# Substitutions in a nanobody against a protein adenylyltransferase

The starting design is a nanobody (VHH) modelled against a protein adenylyltransferase, with its CDR2 lying along a helical stretch of the target and its CDR3 reaching the adjoining strands. Neither structures nor outcomes are measured: each effect comes from comparing computationally predicted interfaces. Numbering is sequential along each chain, not by an antibody scheme.

Target sequence: MNVNEIKAKIIPILLKHGVKRASIFGSYARGEQKDTSDVDILVEFGKGKSLLDLVRLKYELEEVLGKKVDLLTYNSIHPLLKDRILKEAVDIL

Starting design: QLQLVESGGGLVQAGGSMRLSCAASRNIYNLAMGWHRQAPGKQRELVAKIYETYPYSADSVKGRFTISRDNTKNTVYLQMNSLKVEDTAVYYCAADDRGLNREYWGQGTQVTVSS

Predicted complex (target, then binder):
Amino acid sequence: MNVNEIKAKIIPILLKHGVKRASIFGSYARGEQKDTSDVDILVEFGKGKSLLDLVRLKYELEEVLGKKVDLLTYNSIHPLLKDRILKEAVDIL
Amino acid sequence: QLQLVESGGGLVQAGGSMRLSCAASRNIYNLAMGWHRQAPGKQRELVAKIYETYPYSADSVKGRFTISRDNTKNTVYLQMNSLKVEDTAVYYCAADDRGLNREYWGQGTQVTVSS
């Protein structure tokens, strides 16, 4: 499964949950993924969203993709990794 | 700076069909476009959204309502089929500018479904 296939499967779910921006990073963004690789996704929610909303989104994404999802917000990126992650990220929403 | 104007609402009998249109004052290609509705005494709810070619419809209208867009006319549509009395509401067009965290709303168009 490549980035374009992931995008097509998850955008309807991202729209449902009120996601404002989303990007794929990590092995999928670099084209280095294996069948067992986690899918690394950055999201930005609209106002009024909580940590519970993030957990709910994560589980629905995992259900649709059949893969583990590492779901981060832009504010939760570790400072030492921020430049590398944002440089490699592929915008999807 | 973005203006949205809804049209196509009115009175329709249950089981009927209606198409709403939303004209935008400028290019909408990179925007998430959507329809919301608010019935009397209820909170506004999402009906459908579209980004690029990827649509989403709420469970309450799934299979009956279809969102689409025509980028050459900067227009978004909501095709509403098999209408029910509970679909009676003011329908609002909305646009979400992802990069600026801004929302734009139309003035709304009334849809009334009579039995």

In CDR2, Lys49 rests on target Leu15, Tyr51 on target Ile11, Leu15 and Leu93, Tyr54 on target Lys7, Ala8 and Ile11, and Tyr56 on target Leu15 and Lys16, while Glu52 forms a salt bridge with target Lys7. In CDR3, Asp96 and Glu103 both pair with target Lys20, and Arg98 lies against target Leu93 and hydrogen-bonds to its backbone. Each step builds on the running best, initially this design.

1. How does A32P/R98K/N101D fare? It ranks far lower than the start and is dropped. Binder Arg98 holds target Leu93 beforehand, while binder Ala32 grazes target Leu15 and binder Asn101 grazes target Lys20 and Lys47. The variant cannot be placed reliably, so its new contacts are unknown.

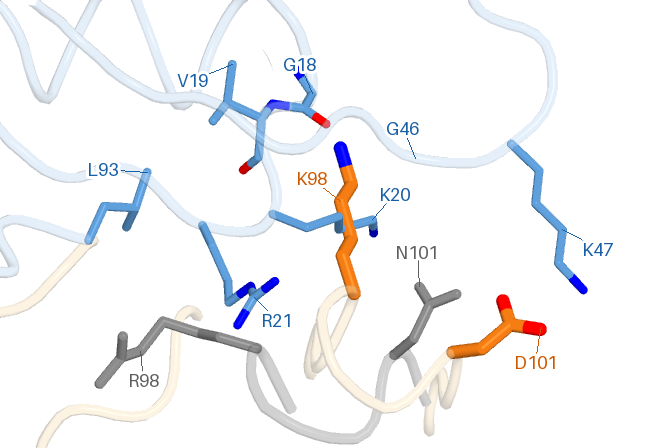
R98K/N101D is overlaid on the starting pose near target Lys20, Lys47 and Leu93, with old side chains gray, new ones orange and target residues blue. Only one of the repeated predictions is pictured each time, with dashes for its possible hydrogen bonds; the text goes by what most predictions agree on, which may be fewer bonds.

2. What does Y56A/D96E/E103D do? It is expected to hurt badly, and no dependable pose emerges. Alanine lacks the ring that covers target Leu15 and Lys16, and both acids paired with target Lys20 change length. Lost packing or altered salt-bridge geometry could be responsible.

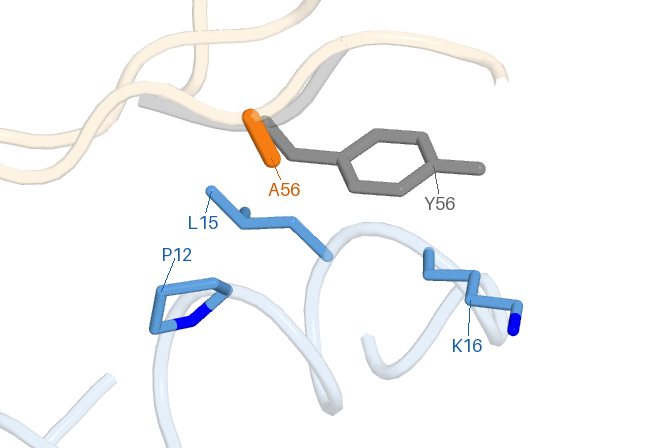
Y56A is overlaid on the starting pose beside target Pro12, Leu15 and Lys16.

3. Where does Y54F/R98K/N101Q rank? Far below the start, with its position on the target uncertain. Phenylalanine keeps the ring that meets target Lys7, Ala8 and Ile11 but loses the hydroxyl, lysine keeps the charge beside target Leu93, and glutamine keeps the amide. Even conservative substitutions can be costly in combination.

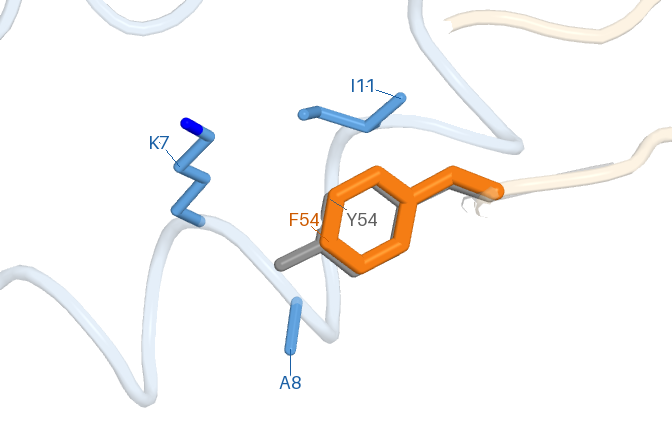
Y54F appears on the starting pose with target Lys7, Ala8 and Ile11.

4. Does R98K/N101R help or hurt? By the model, this variant is much less likely to bind, so the start remains the running best. It changes the partner of target Leu93 and adds positive charge near target Lys20 and Lys47. Without a trustworthy pose, contacts cannot explain the drop.

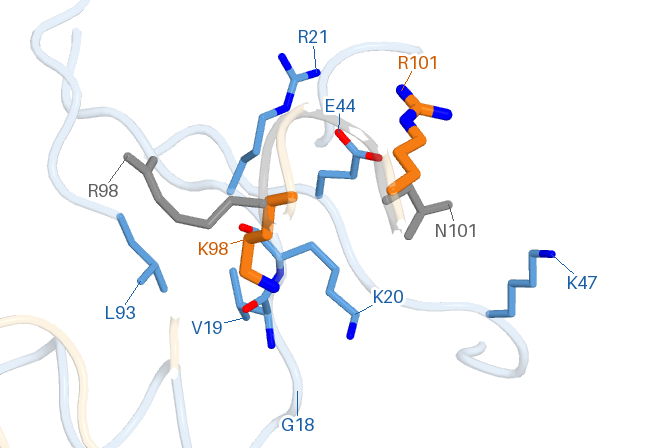
R98K/N101R is set on the starting pose near target Lys20, Glu44, Lys47 and Leu93.

5. What comes of G99D/N101R? It ranks higher and becomes the running best. Where asparagine only brushes the target, binder Arg101 forms a salt bridge with target Glu44, despite the like charge of target Arg21 nearby. Binder Arg98 also nears that arginine and gains a salt bridge with target Asp91. The new pairings may help, though binder Asp99, like the glycine without a lasting contact, could contribute by shaping the loop.

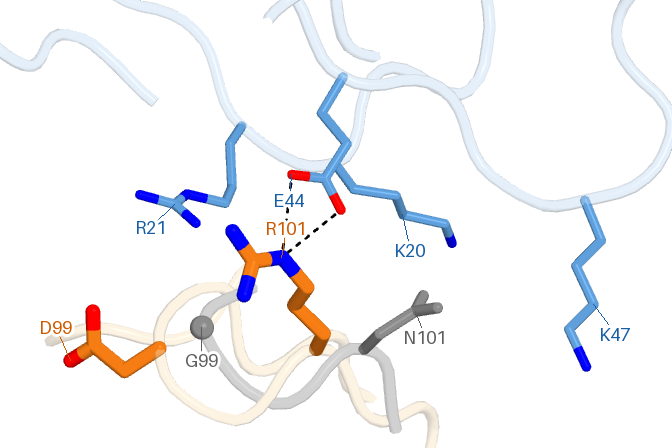
G99D/N101R is shown with target Lys20, Arg21, Glu44 and Lys47.

6. How does Y56W/R98D/E103V compare? It ranks far worse than the running best and has no reliable pose. Aspartate reverses the charge facing target Asp91, valine cannot pair with target Lys20, and tryptophan enlarges the ring over target Pro12, Leu15 and Lys16. Any of these could matter.

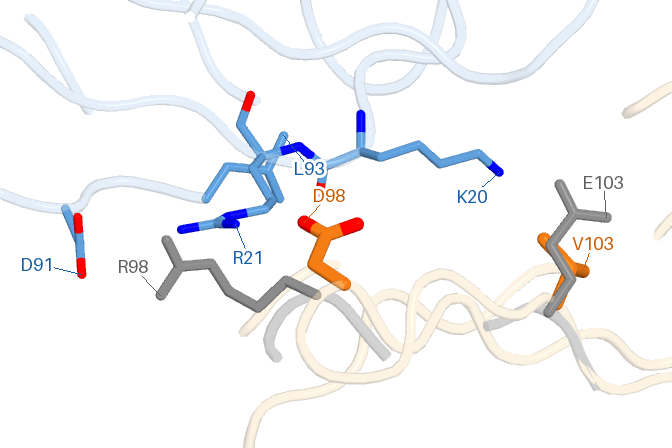
R98D/E103V is overlaid on the earlier pose near target Lys20, Arg21, Asp91 and Leu93.

7. What is the effect of Y56W/R98Y/E103Q? A much weaker binder is expected, with no clear placement. Neutral tyrosine and glutamine cannot keep the salt bridges to target Asp91 and Lys20. Tryptophan is again present, so its bulk cannot be separated from the missing charges.

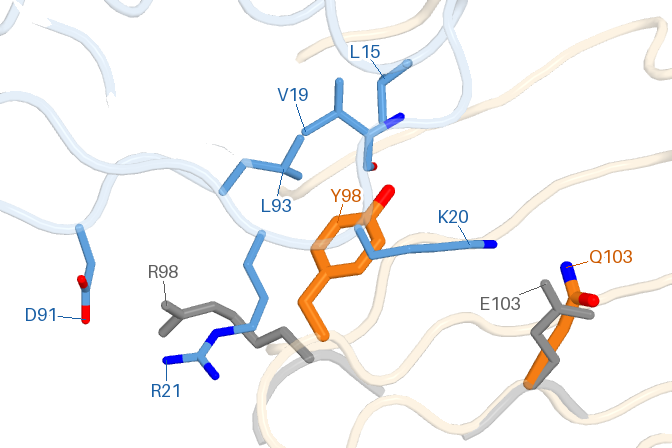
R98Y/E103Q appears on the earlier pose with target Lys20, Asp91 and Leu93.

8. How does Y54P/P55G/E103Y turn out? It ranks far lower, and the model cannot settle on a pose. It removes the ring lying on target Ala8 and Ile11 and an acid paired with target Lys20. Shifting the proline and introducing glycine may also reshape CDR2.

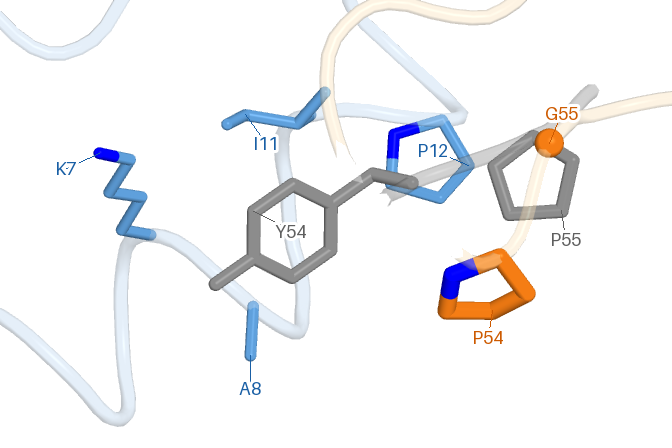
Y54P/P55G is set on the earlier pose beside target Ala8, Ile11 and Pro12.

9. What happens with E52D/R98F/R101N? The model finds binding much less likely and offers no convincing pose. The acid reaching target Lys7 is shortened, and the arginines paired with target Asp91 and Glu44 become neutral. Disturbing these charge pairs together may explain the result.

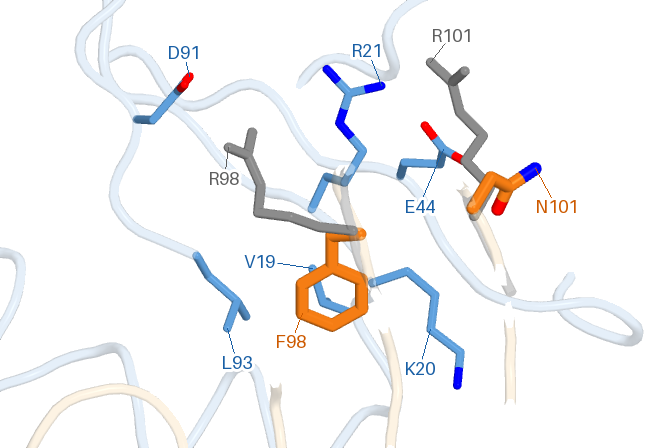
R98F/R101N is overlaid on the earlier pose near target Arg21, Glu44, Asp91 and Leu93.

10. Where does L31D/P55A/R98K rank? It ranks better, and all three substitutions are carried forward. Binder Lys98 still rests on target Leu93, but loses arginine's backbone hydrogen bond and its bridge to target Asp91. Binder position 31 still has no regular partner, position 55 still grazes target Pro12, and some tyrosine packing on target Ile11 and Leu15 is lost. Less repulsion from target Arg21 might help, but the contacts explain little. Given steps 1, 3 and 4, R98K cannot be judged apart from its companions.

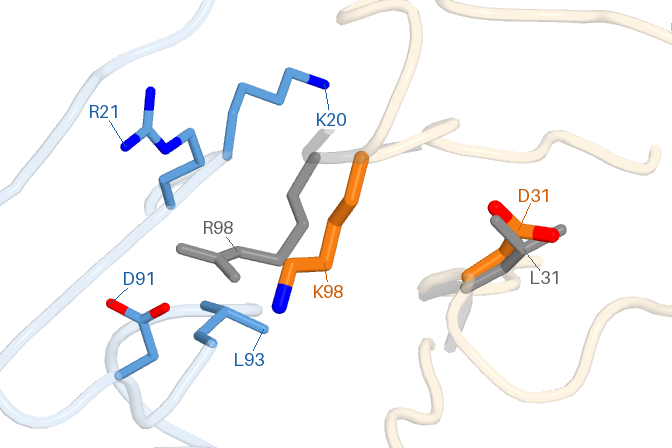
L31D/R98K is shown with target Lys20, Arg21, Asp91 and Leu93.

11. Does D31L/R101D help or hurt? It is expected to hurt and is not kept. Binder Arg101, by now near target Arg21 without its bridge to target Glu44, gives way to an aspartate that pairs with target Lys47. Binder Lys49 also loses its closeness to target Lys20. Both changes look favorable, so the contacts do not explain the decline; restoring binder Leu31 may carry an indirect cost.

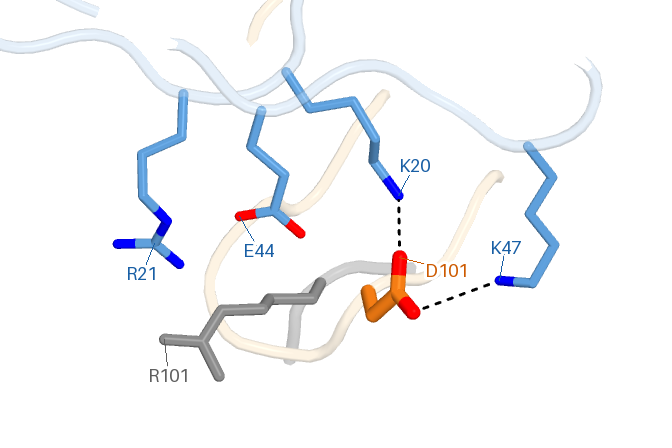
R101D is shown among target Lys20, Arg21, Glu44 and Lys47.

12. What does A32V/K49L/Y51M do? It ranks far worse and cannot be positioned with confidence. All three original side chains meet target Leu15, the alanine only lightly, and the tyrosine also meets target Leu93. The replacements are all hydrophobic, which suggests that this patch needs a particular shape as well as nonpolar surface.

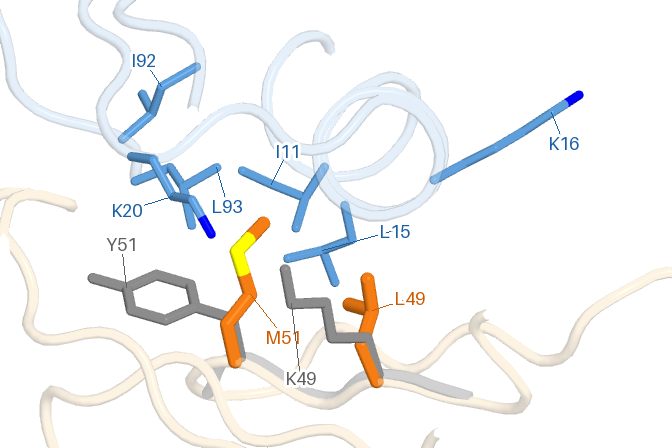
K49L/Y51M appears on the earlier pose with target Ile11, Leu15, Lys20 and Leu93.

13. How does Y29A/L100V/R101D fare? It is expected to be a far weaker binder, with no dependable pose. Binder Tyr29 and Leu100 have no persistent target contacts, and aspartate removes a like charge near target Arg21, so the contacts leave this drop unexplained.

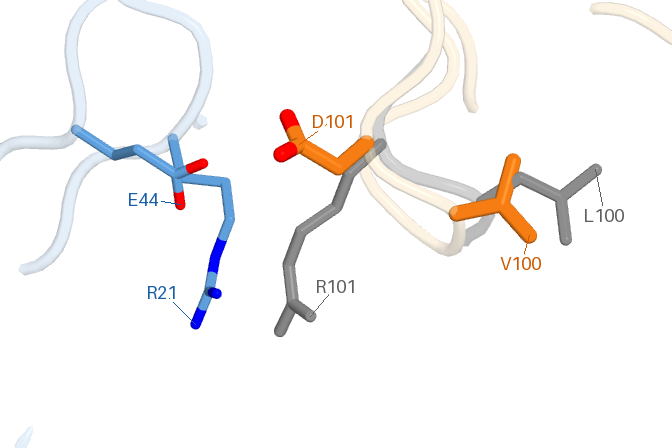
L100V/R101D is set on the earlier pose near target Arg21 and Glu44.

14. What comes of Y56K/K98S? It ranks far lower, its placement unresolved. A positive side chain replaces the ring on target Pro12 and Lys16, possibly repelling that lysine, and serine is probably too short to reach target Leu93.

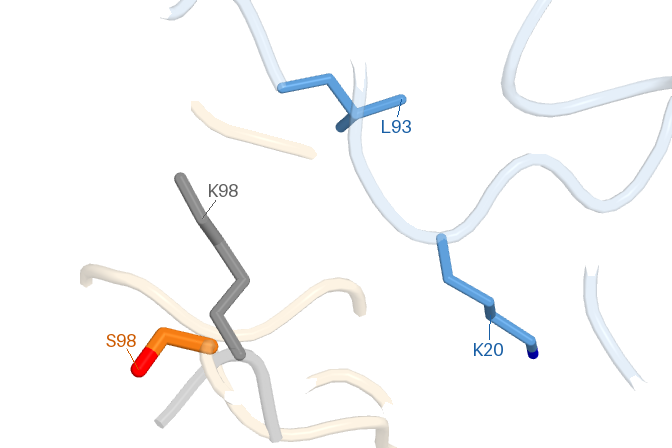
K98S is overlaid on the earlier pose beside target Lys20 and Leu93.

15. How does E52S/Y54L/Y56F compare? It is much less likely to bind, by the model, and lacks a reliable pose. Serine gives up the salt bridge to target Lys7, leucine replaces the flat ring on target Ala8 and Ile11, and phenylalanine drops the hydroxyl from the ring on target Pro12 and Lys16. Their separate costs are unknown.

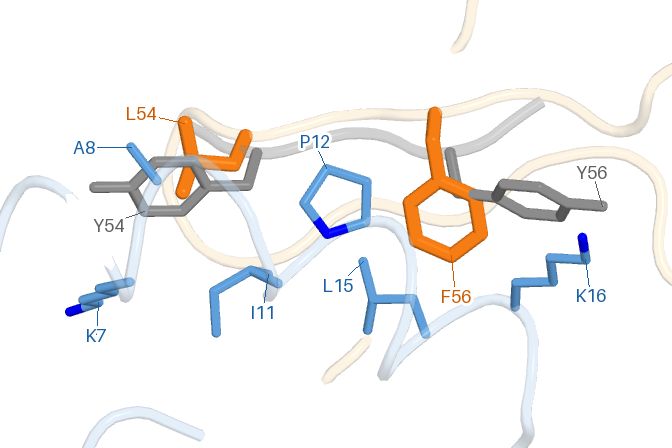
Y54L/Y56F appears on the earlier pose with target Lys7, Ala8, Ile11, Pro12 and Lys16.

16. What is the effect of T53Q/S57Y/L100V? It ranks about the same, and the running best is unchanged. None of these binder positions touches the target consistently before or after, which fits the neutral result.

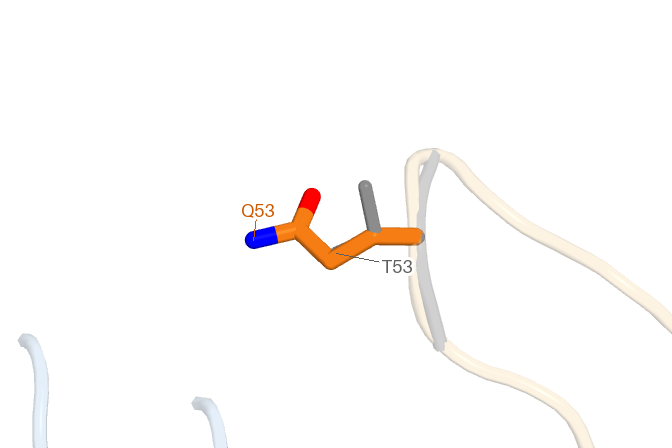
T53Q is shown with no target residue near enough to draw.

17. What happens with Y51N/E52Q/E103W? It is expected to hurt greatly, leaving no clear pose. Asparagine offers little to replace the ring on target Leu15 and Leu93, while glutamine and tryptophan remove acids paired with target Lys7 and Lys20. Packing and charge pairing probably suffer together.

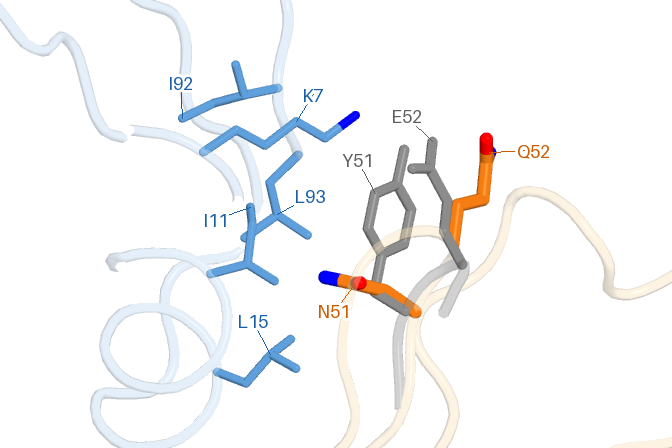
Y51N/E52Q is set on the earlier pose near target Lys7, Leu15 and Leu93.

18. How does Y29A/M33V/S57Y turn out? It ranks higher and takes over as the running best. None of the three positions has a lasting target contact in either design, and binder Lys98 leaves target Leu93, so contacts do not explain the gain. An indirect effect on loop shape is possible.

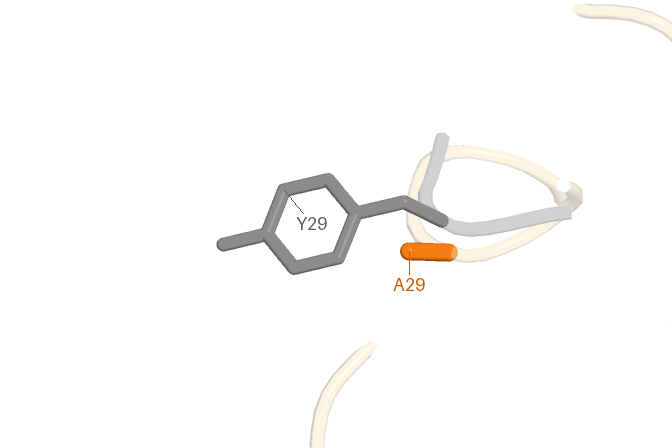
Y29A is shown with no target residue within drawing range.

19. Where does Y51L/Y54N/Y56N rank? Far below the running best, without a trustworthy pose. The three tyrosines together cover the target helix from Lys7 to Lys16, plus target Leu93. A leucine and two small polar side chains probably cannot supply the same broad surface.

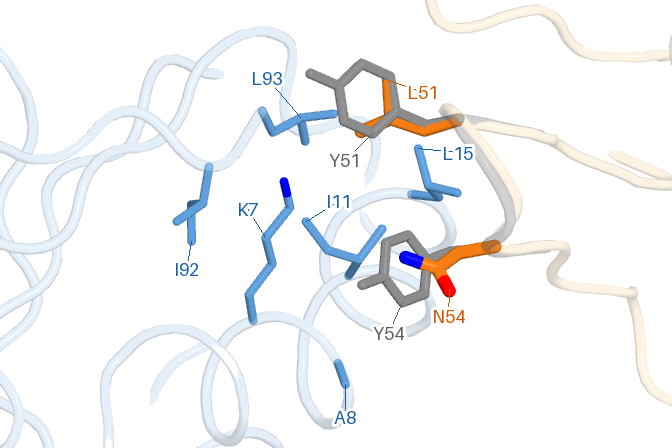
Y51L/Y54N is overlaid on the earlier pose beside target Lys7, Ile11, Leu15 and Leu93.

The overall best is the design from step 18. It carries Y29A/L31D/M33V/P55A/S57Y/R98K/G99D/N101R, ranks far better than the start and has a confidently predicted interface.

Final design: QLQLVESGGGLVQAGGSMRLSCAASRNIANDAVGWHRQAPGKQRELVAKIYETYAYYADSVKGRFTISRDNTKNTVYLQMNSLKVEDTAVYYCAADDKDLRREYWGQGTQVTVSS

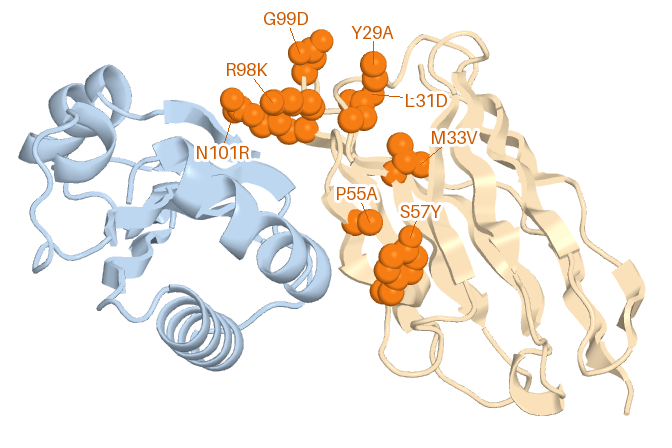
The final complex shows the target in pale blue, the binder in pale orange and side chains that differ from the start as orange spheres.

For this target, the predictions favor an aromatic CDR2 flanked by acids. Binder Tyr51 covers target Leu15 and Leu93, binder Tyr54 covers target Lys7, Ala8 and Ile11, and binder Tyr56 covers target Pro12, Leu15 and Lys16. Binder Lys49 and framework Leu46 add packing on target Leu15 and Lys16, respectively. Binder Glu52 pairs with target Lys7, and binder Asp96 and Glu103 with target Lys20. The favored designs also keep arginine or lysine at binder position 98 and arginine at 101, although the latter ends up against target Arg21.

The predictions argue against replacing those tyrosines, neutralizing or resizing those acids, or putting aspartate at binder position 101, with the caution that every such substitution comes bundled with others. They favor keeping the tyrosines and acids intact while varying the positions around them.